# Nanobody substitutions against a HIT family protein

Target, a HIT family protein from the Terrabacteria group: MACFICEKHKGQINQPPGGYILEDEYWLVCHFPFQQAVLGQLVVESKRHFLDFSEMTLEEAQSYGVLMKRLYSALKQLKDYERIYSLMLLEGIPHFHVHLIPRDSNIRTKGIEFLSQNYSCDEEKACEFAIKMRKLLCK

Starting nanobody: QLQLVESGGGLVQAGGSMRLSCAASGTIEYYEVGWHRQAPGKQRELVAKIFLTSTDYDDSVKGRFTISRDNTKNTVYLQMNSLKVEDTAVYYCAAENGWIPLTYYWGQGTQVTVSS

Here is the predicted structure of the unmutated complex.
Amino acid sequence: MACFICEKHKGQINQPPGGYILEDEYWLVCHFPFQQAVLGQLVVESKRHFLDFSEMTLEEAQSYGVLMKRLYSALKQLKDYERIYSLMLLEGIPHFHVHLIPRDSNIRTKGIEFLSQNYSCDEEKACEFAIKMRKLLCK
Amino acid sequence: QLQLVESGGGLVQAGGSMRLSCAASGTIEYYEVGWHRQAPGKQRELVAKIFLTSTDYDDSVKGRFTISRDNTKNTVYLQMNSLKVEDTAVYYCAAENGWIPLTYYWGQGTQVTVSS
């Protein structure tokens, strides 16, 4: 079977909570499924199927930096997060994607301990979060 | 912490069938879940795994074993048909976050014994 992310982008798989947050020439951004996400966890997915930075085109690499800055700024407008982790492992789905995982200051665990725990969030709140992010990024 | 509990093992005659269950304490929809087995004196080996719509099997069990998932019950199954004495082992359920594979969770195991 083809790549899960490629099939997701063709509309063949469940919609992300609240729909996609952003789509540009090279990238799609959405909230991660609420069943297994910290509220506000985003996934940045490349539209073209490639694995990692070594396979990026120059245009993709340049747009990635700008996109990440926009996403971090927008996340911090919604909440004063203490950290926003960027995590790229690519082991389960070998298609370029990066998790943006926000951590509130009131959370006691940090780093790998925080990232390795089993999270979920409320579906309605995940949808609302995605809608707010889309509005902030729509220009 | 995700908890995994296997069930369904026991004694079965060669040629018979058996279904193992792995019940999880939380959602497993976005986990890669696999069955591993360990025969006495041997290393633990992957038997079958499932992630989203994708399944994979060790060659020794292809066509005889089927892995499946029920997300509403947070349970993964291993249907084992045409069992052979060589299938005798302790079967372990294991799960890993399929998007962020940082931690691997293991069940306690269930014994499957195939008699000739």

The target site combines helix residues, including F4, I5, E7 and S116, strand residues such as L87, H97 and H99, and loops around M1, N14, F32 and I93. Numbering is sequential along each chain, not by an antibody scheme.

All structures and effects on binding are computed predictions, not measurements. Each trial is compared with the baseline, the best design so far, and its substitutions are dropped unless their effect is positive.

## Trial 1: T27R/Y31G

Problem: What does T27R/Y31G do in CDR1?

Solution: The predicted effect is negative. In the baseline, T27 rests on target Q35, while Y31 meets target Q36 and hydrogen-bonds to N118. The variant cannot be placed reliably; losing the tyrosine side chain may contribute, but neither substitution is isolated.

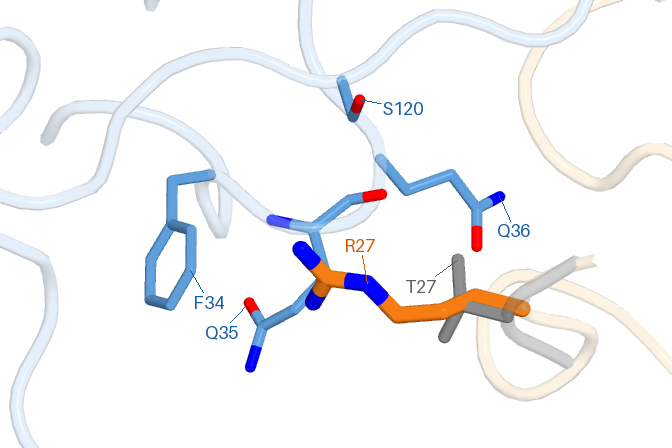
T27R on the earlier pose near target Q35 and Q36, with the old side chain gray, the new one orange and target residues blue. Only one of the repeated predictions is pictured each time, with dashes for its possible hydrogen bonds; the discussion ignores those that don't recur across predictions.

## Trial 2: G98F/W99Y

Problem: How does G98F/W99Y fare in CDR3?

Solution: It has a negative predicted effect, and its pose is uncertain. G98 grazes target G92 and I93, while W99 nestles among target F4, I5, F32, I93, H97 and H99. Tyrosine may underfill that pocket, or phenylalanine may crowd the loop.

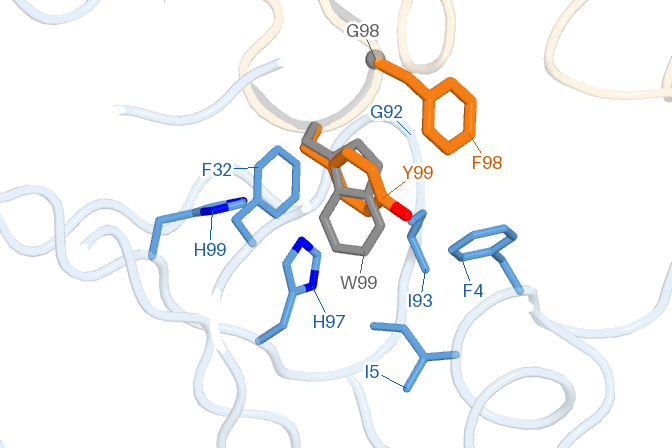
G98F/W99Y among target F4, F32, G92 and I93.

## Trial 3: Y30T/Y105Q

Problem: What follows from Y30T/Y105Q, in CDR1 and CDR3?

Solution: The prediction is negative, with no dependable pose. Y30 lies against target P33, Q35 and Q36, whereas Y105 only brushes target S116. The ring at 30 therefore seems the likelier loss.

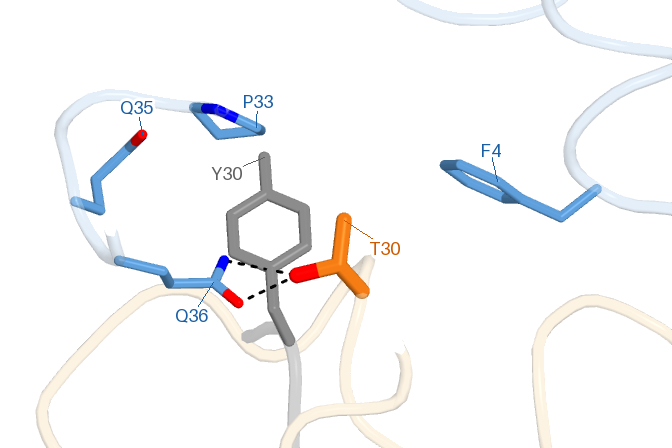
Y30T near target P33, Q35 and Q36.

## Trial 4: P101K

Problem: What happens when P101K puts a charge in CDR3?

Solution: The computed effect is negative. P101 contacts target L89 and E91, and the variant finds no clear placement. Although E91 offers an opposite charge, lysine may be too long here.

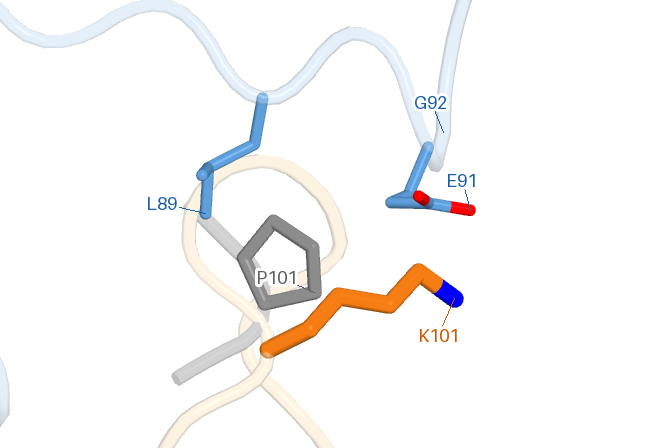
P101K beside target L89 and E91.

## Trial 5: L52G/T103S

Problem: What comes of trimming CDR2 and CDR3 with L52G/T103S?

Solution: The predicted effect is positive, and both enter the baseline. L52 presses on target F4; G52 only skims F4, E7 and I13. S103 gives up threonine's faint contact with target S116.

Elsewhere, binder E29 gains packing and a hydrogen bond to the backbone of target N14, and binder Y30 trades target Q36 for F32. Binder Y31 loses its bond to target N118, and binder I100 leaves target L87. Removing bulk may let the loops settle differently, though neither substitution can take sole credit.

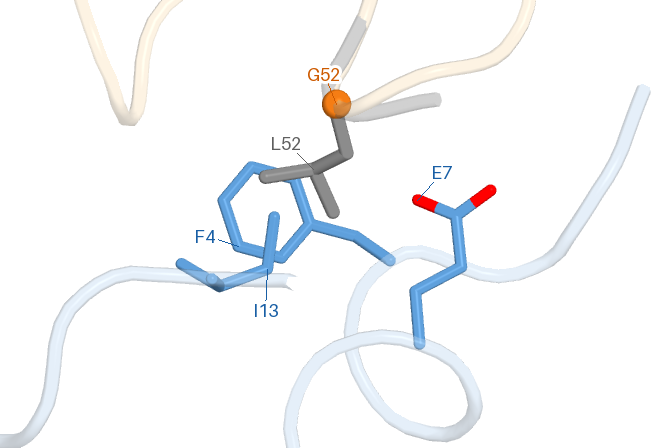
L52G near target F4, E7 and I13, with the old binder laid onto the new pose.

## Trial 6: T53D

Problem: How does CDR2 respond to T53D?

Solution: The modelled effect is strongly negative, leaving the pose unresolved. T53 packs against target E7 and hydrogen-bonds to it through both backbone and side chain. Aspartate probably replaces a hydrogen-bond donor with a charge that repels E7.

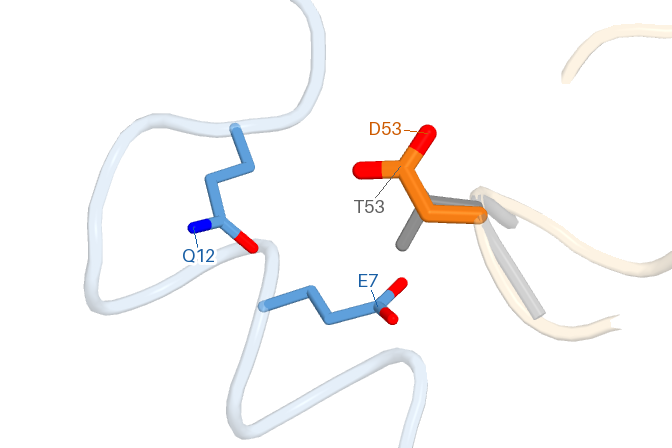
T53D on the earlier pose, near target E7 and Q12.

## Trial 7: T55F/W99L

Problem: What does T55F/W99L do across CDR2 and CDR3?

Solution: A large negative effect is predicted, without a trustworthy pose. T55 hardly reaches target M1, but W99 fills its pocket, here also touching target K8, V43 and E45 and bonding through its backbone to H99. Leucine probably cannot cover that surface.

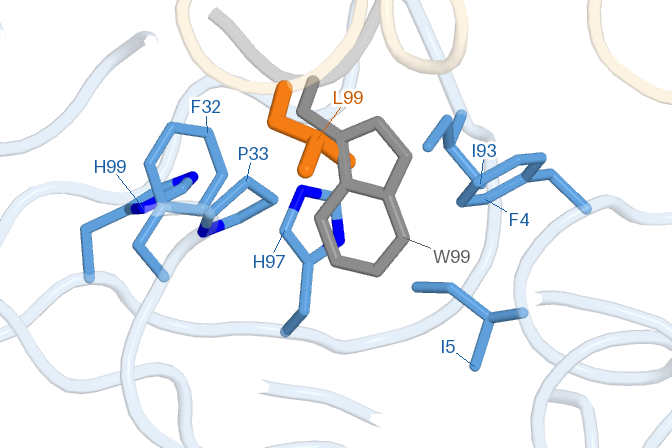
W99L among target F4, F32, H97 and H99.

## Trial 8: T53N/G98P

Problem: How does T53N/G98P, in CDR2 and CDR3, compare?

Solution: Its predicted effect is positive, so both are carried forward. N53 keeps the packing and backbone bond with target E7, but its side chain bonds to the backbone of target Q12 instead. Where glycine made only glancing contact, P98 sits against target G92 and forms a backbone-to-backbone hydrogen bond.

Binder I100 regains target L87, while W99 loses target K8, V43 and E45. Asparagine's reach and proline's rigidity may both help.

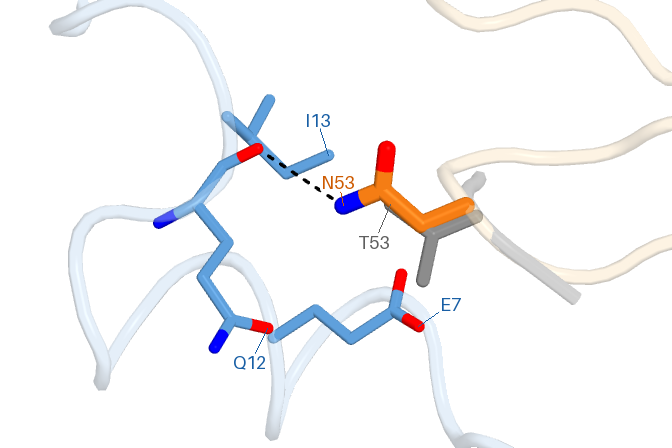
T53N beside target E7, Q12 and I13.

## Trial 9: G52Y/W99L

Problem: What results from G52Y/W99L, in CDR2 and CDR3?

Solution: The prediction is strongly negative, and placement is unreliable. G52 lies close to target F4, E7 and I13, where tyrosine may not fit. Leucine again removes the tryptophan rings from the target's F4 and F32 pocket, so either change could be responsible.

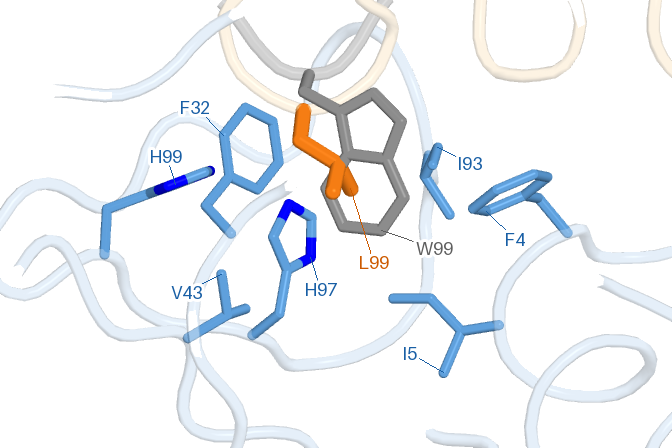
W99L near target F4, F32, V43 and I93.

## Trial 10: N53S/W99F

Problem: What about the conservative pair N53S/W99F?

Solution: The effect is predicted to be negative. S53 hydrogen-bonds to target E7 through backbone and side chain, but loses the packing there and the bond to Q12. F99 keeps the pocket contacts except target I5, and binder Y30 gains a bond to target K8. A smaller aromatic ring seems to replace tryptophan only in part, though serine may share the cost.

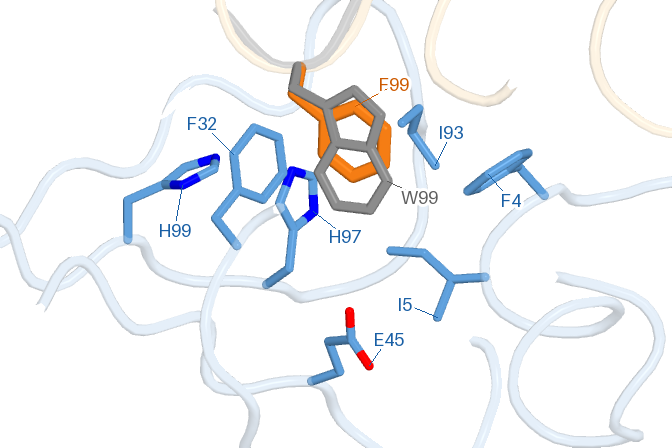
W99F among target F4, I5, F32 and H99.

## Trial 11: E29A

Problem: What does E29A change in CDR1?

Solution: Its computed effect is large and negative. E29 lies along target I13 and N14, hydrogen-bonding to the backbone and side chain of N14. Alanine merely grazes target F4 and N14. The lost bonds and packing likely outweigh a new contact between binder Y30 and target K8.

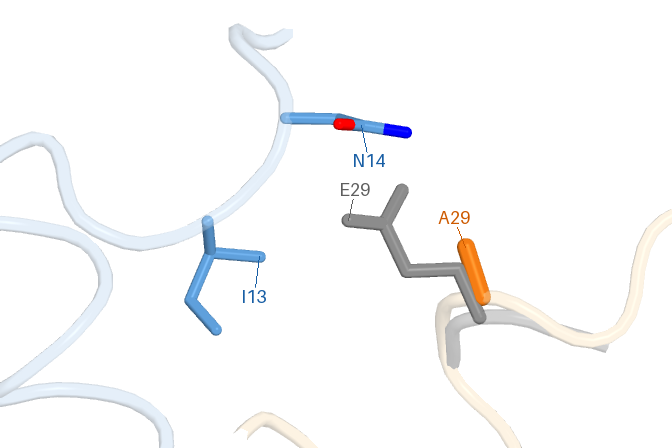
E29A beside target I13 and N14.

## Trial 12: P101T

Problem: How does P101T fare in CDR3?

Solution: A positive effect is predicted, and T101 joins the baseline. By now P101 scarcely meets target L89, whereas threonine packs against target S116, which binder L102 releases. Binder K49 gains target M1, and P98 gains target I93. A short polar side chain may suit this serine's surroundings.

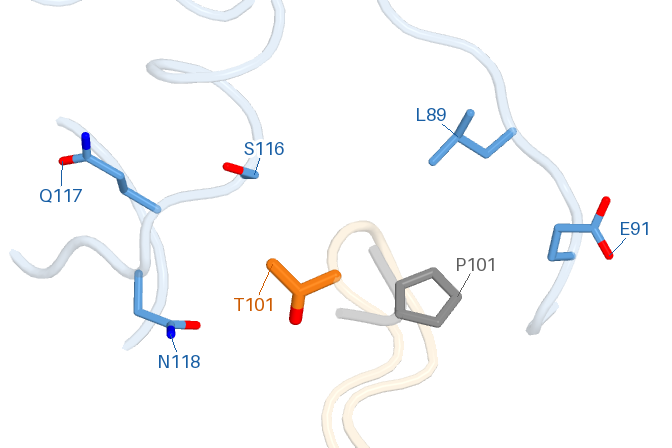
P101T near target L89, E91 and S116.

## Trial 13: E29G/S54K

Problem: What follows from E29G/S54K, in CDR1 and CDR2?

Solution: The predicted effect is strongly negative. G29 loses target I13 and N14 and only brushes F4. K54 still contacts target M1 but lacks serine's bond to the A2 backbone. Binder T27 gains a bond to target Q35, while binder Y30 and K49 lose target I13 and M1, respectively. Given E29A, losing glutamate could be explanation enough.

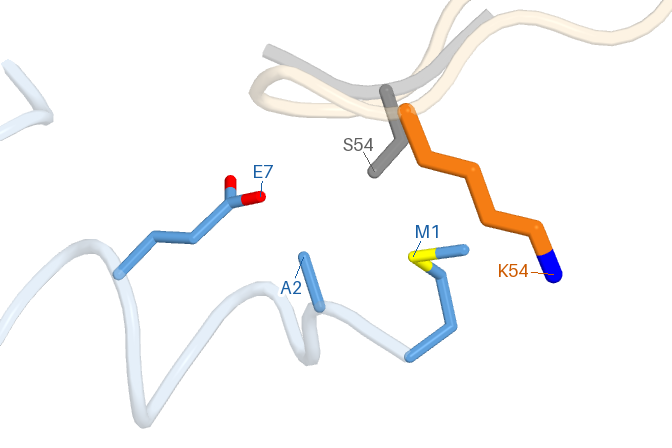
S54K near target M1, A2 and E7.

## Trial 14: Y30P

Problem: How does CDR1 respond to Y30P?

Solution: The modelled effect is very negative, with no settled pose. Y30 now spans target F4, I13, F32 and P33. Proline probably covers this hydrophobic patch poorly and may also distort the loop.

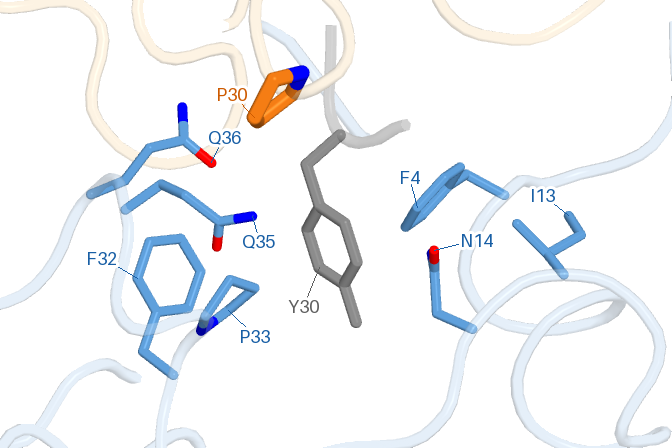
Y30P among target F4, I13, F32 and P33.

## Trial 15: F51Y/P98I

Problem: What does F51Y/P98I do across CDR2 and CDR3?

Solution: The pair has a large negative predicted effect and an uncertain pose. F51 contacts target F4 and I93, while P98 rests on target G92 and I93 and bonds to the G92 backbone. The cause could be a buried hydroxyl, a looser loop or both.

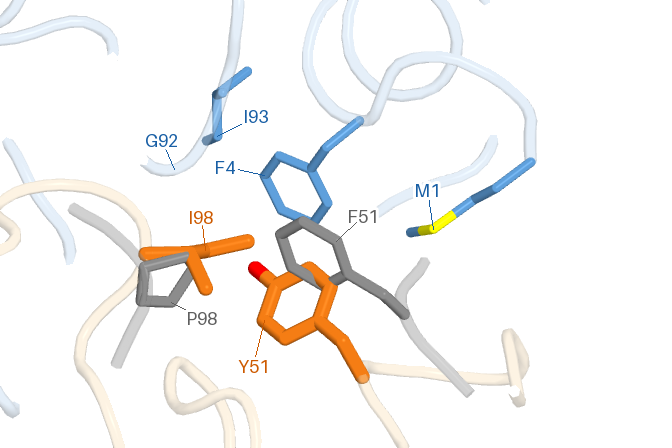
F51Y/P98I near target F4, G92 and I93.

## Trial 16: W99R/T101G

Problem: What comes of W99R/T101G in CDR3?

Solution: The computed effect is strongly negative, and no reliable pose emerges. Arginine's charge likely suits the largely hydrophobic pocket around W99 poorly, while glycine removes the side chain that meets target S116.

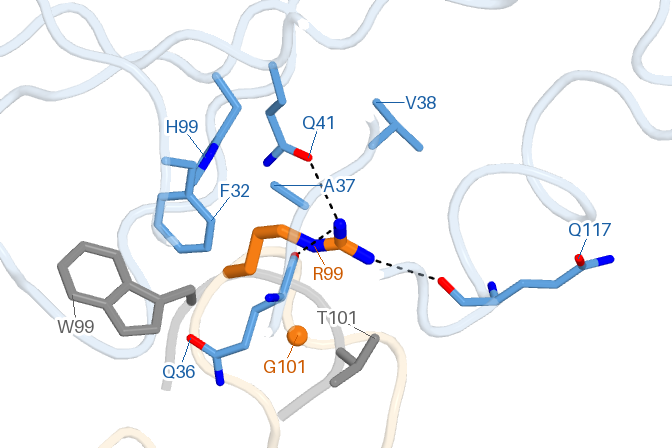
W99R/T101G with target F32, Q36, Q41 and H99.

## Trial 17: W99I

Problem: What does W99I do by itself?

Solution: The prediction is strongly negative, with placement in doubt. Tryptophan reaches from target F4 and I5 to H97 and H99. Isoleucine is also hydrophobic, so this single substitution suggests that size and flat aromatic shape matter too.

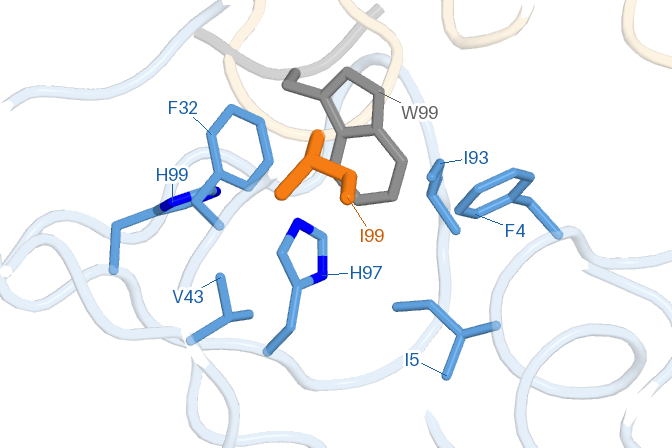
W99I among target F4, I5, H97 and H99.

## The resulting design

The best design carries L52G/T53N/G98P/P101T/T103S, whose combined predicted effect relative to the start is strongly positive.

Final sequence: QLQLVESGGGLVQAGGSMRLSCAASGTIEYYEVGWHRQAPGKQRELVAKIFGNSTDYDDSVKGRFTISRDNTKNTVYLQMNSLKVEDTAVYYCAAENPWITLSYYWGQGTQVTVSS

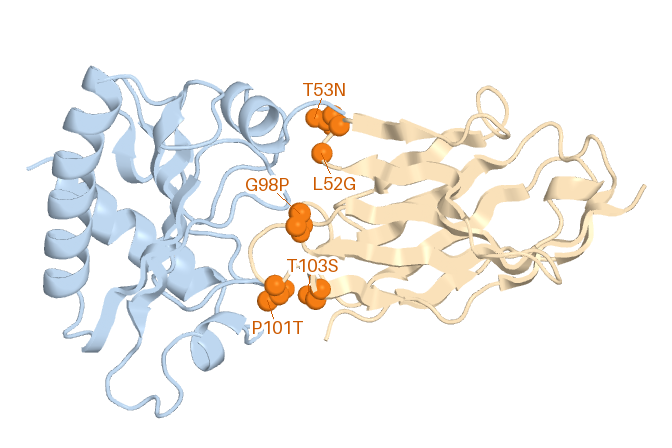
The final complex, with the target pale blue, the binder pale orange and side chains that differ from the start as orange spheres.

## What this target wants

The predictions favor a large aromatic anchor, W99, in the pocket formed by target F4, I5, F32, I93, H97 and H99, with binder Y30 and F51 covering adjacent hydrophobic surface. Around this core they favor hydrogen bonds: binder E29 to target N14, a neutral N53 to target E7 and Q12, and a small S54 to target A2. Threonine suits binder position 101, beside target S116. Binder G52, N53, P98 and S103 arrived in pairs, and F51 and S54 were replaced only in pairs, so their individual value is less certain.

The predictions disfavor aliphatic or charged replacements at binder position 99, trimming E29, proline at 30, lysine at 101 and aspartate at 53 facing target E7.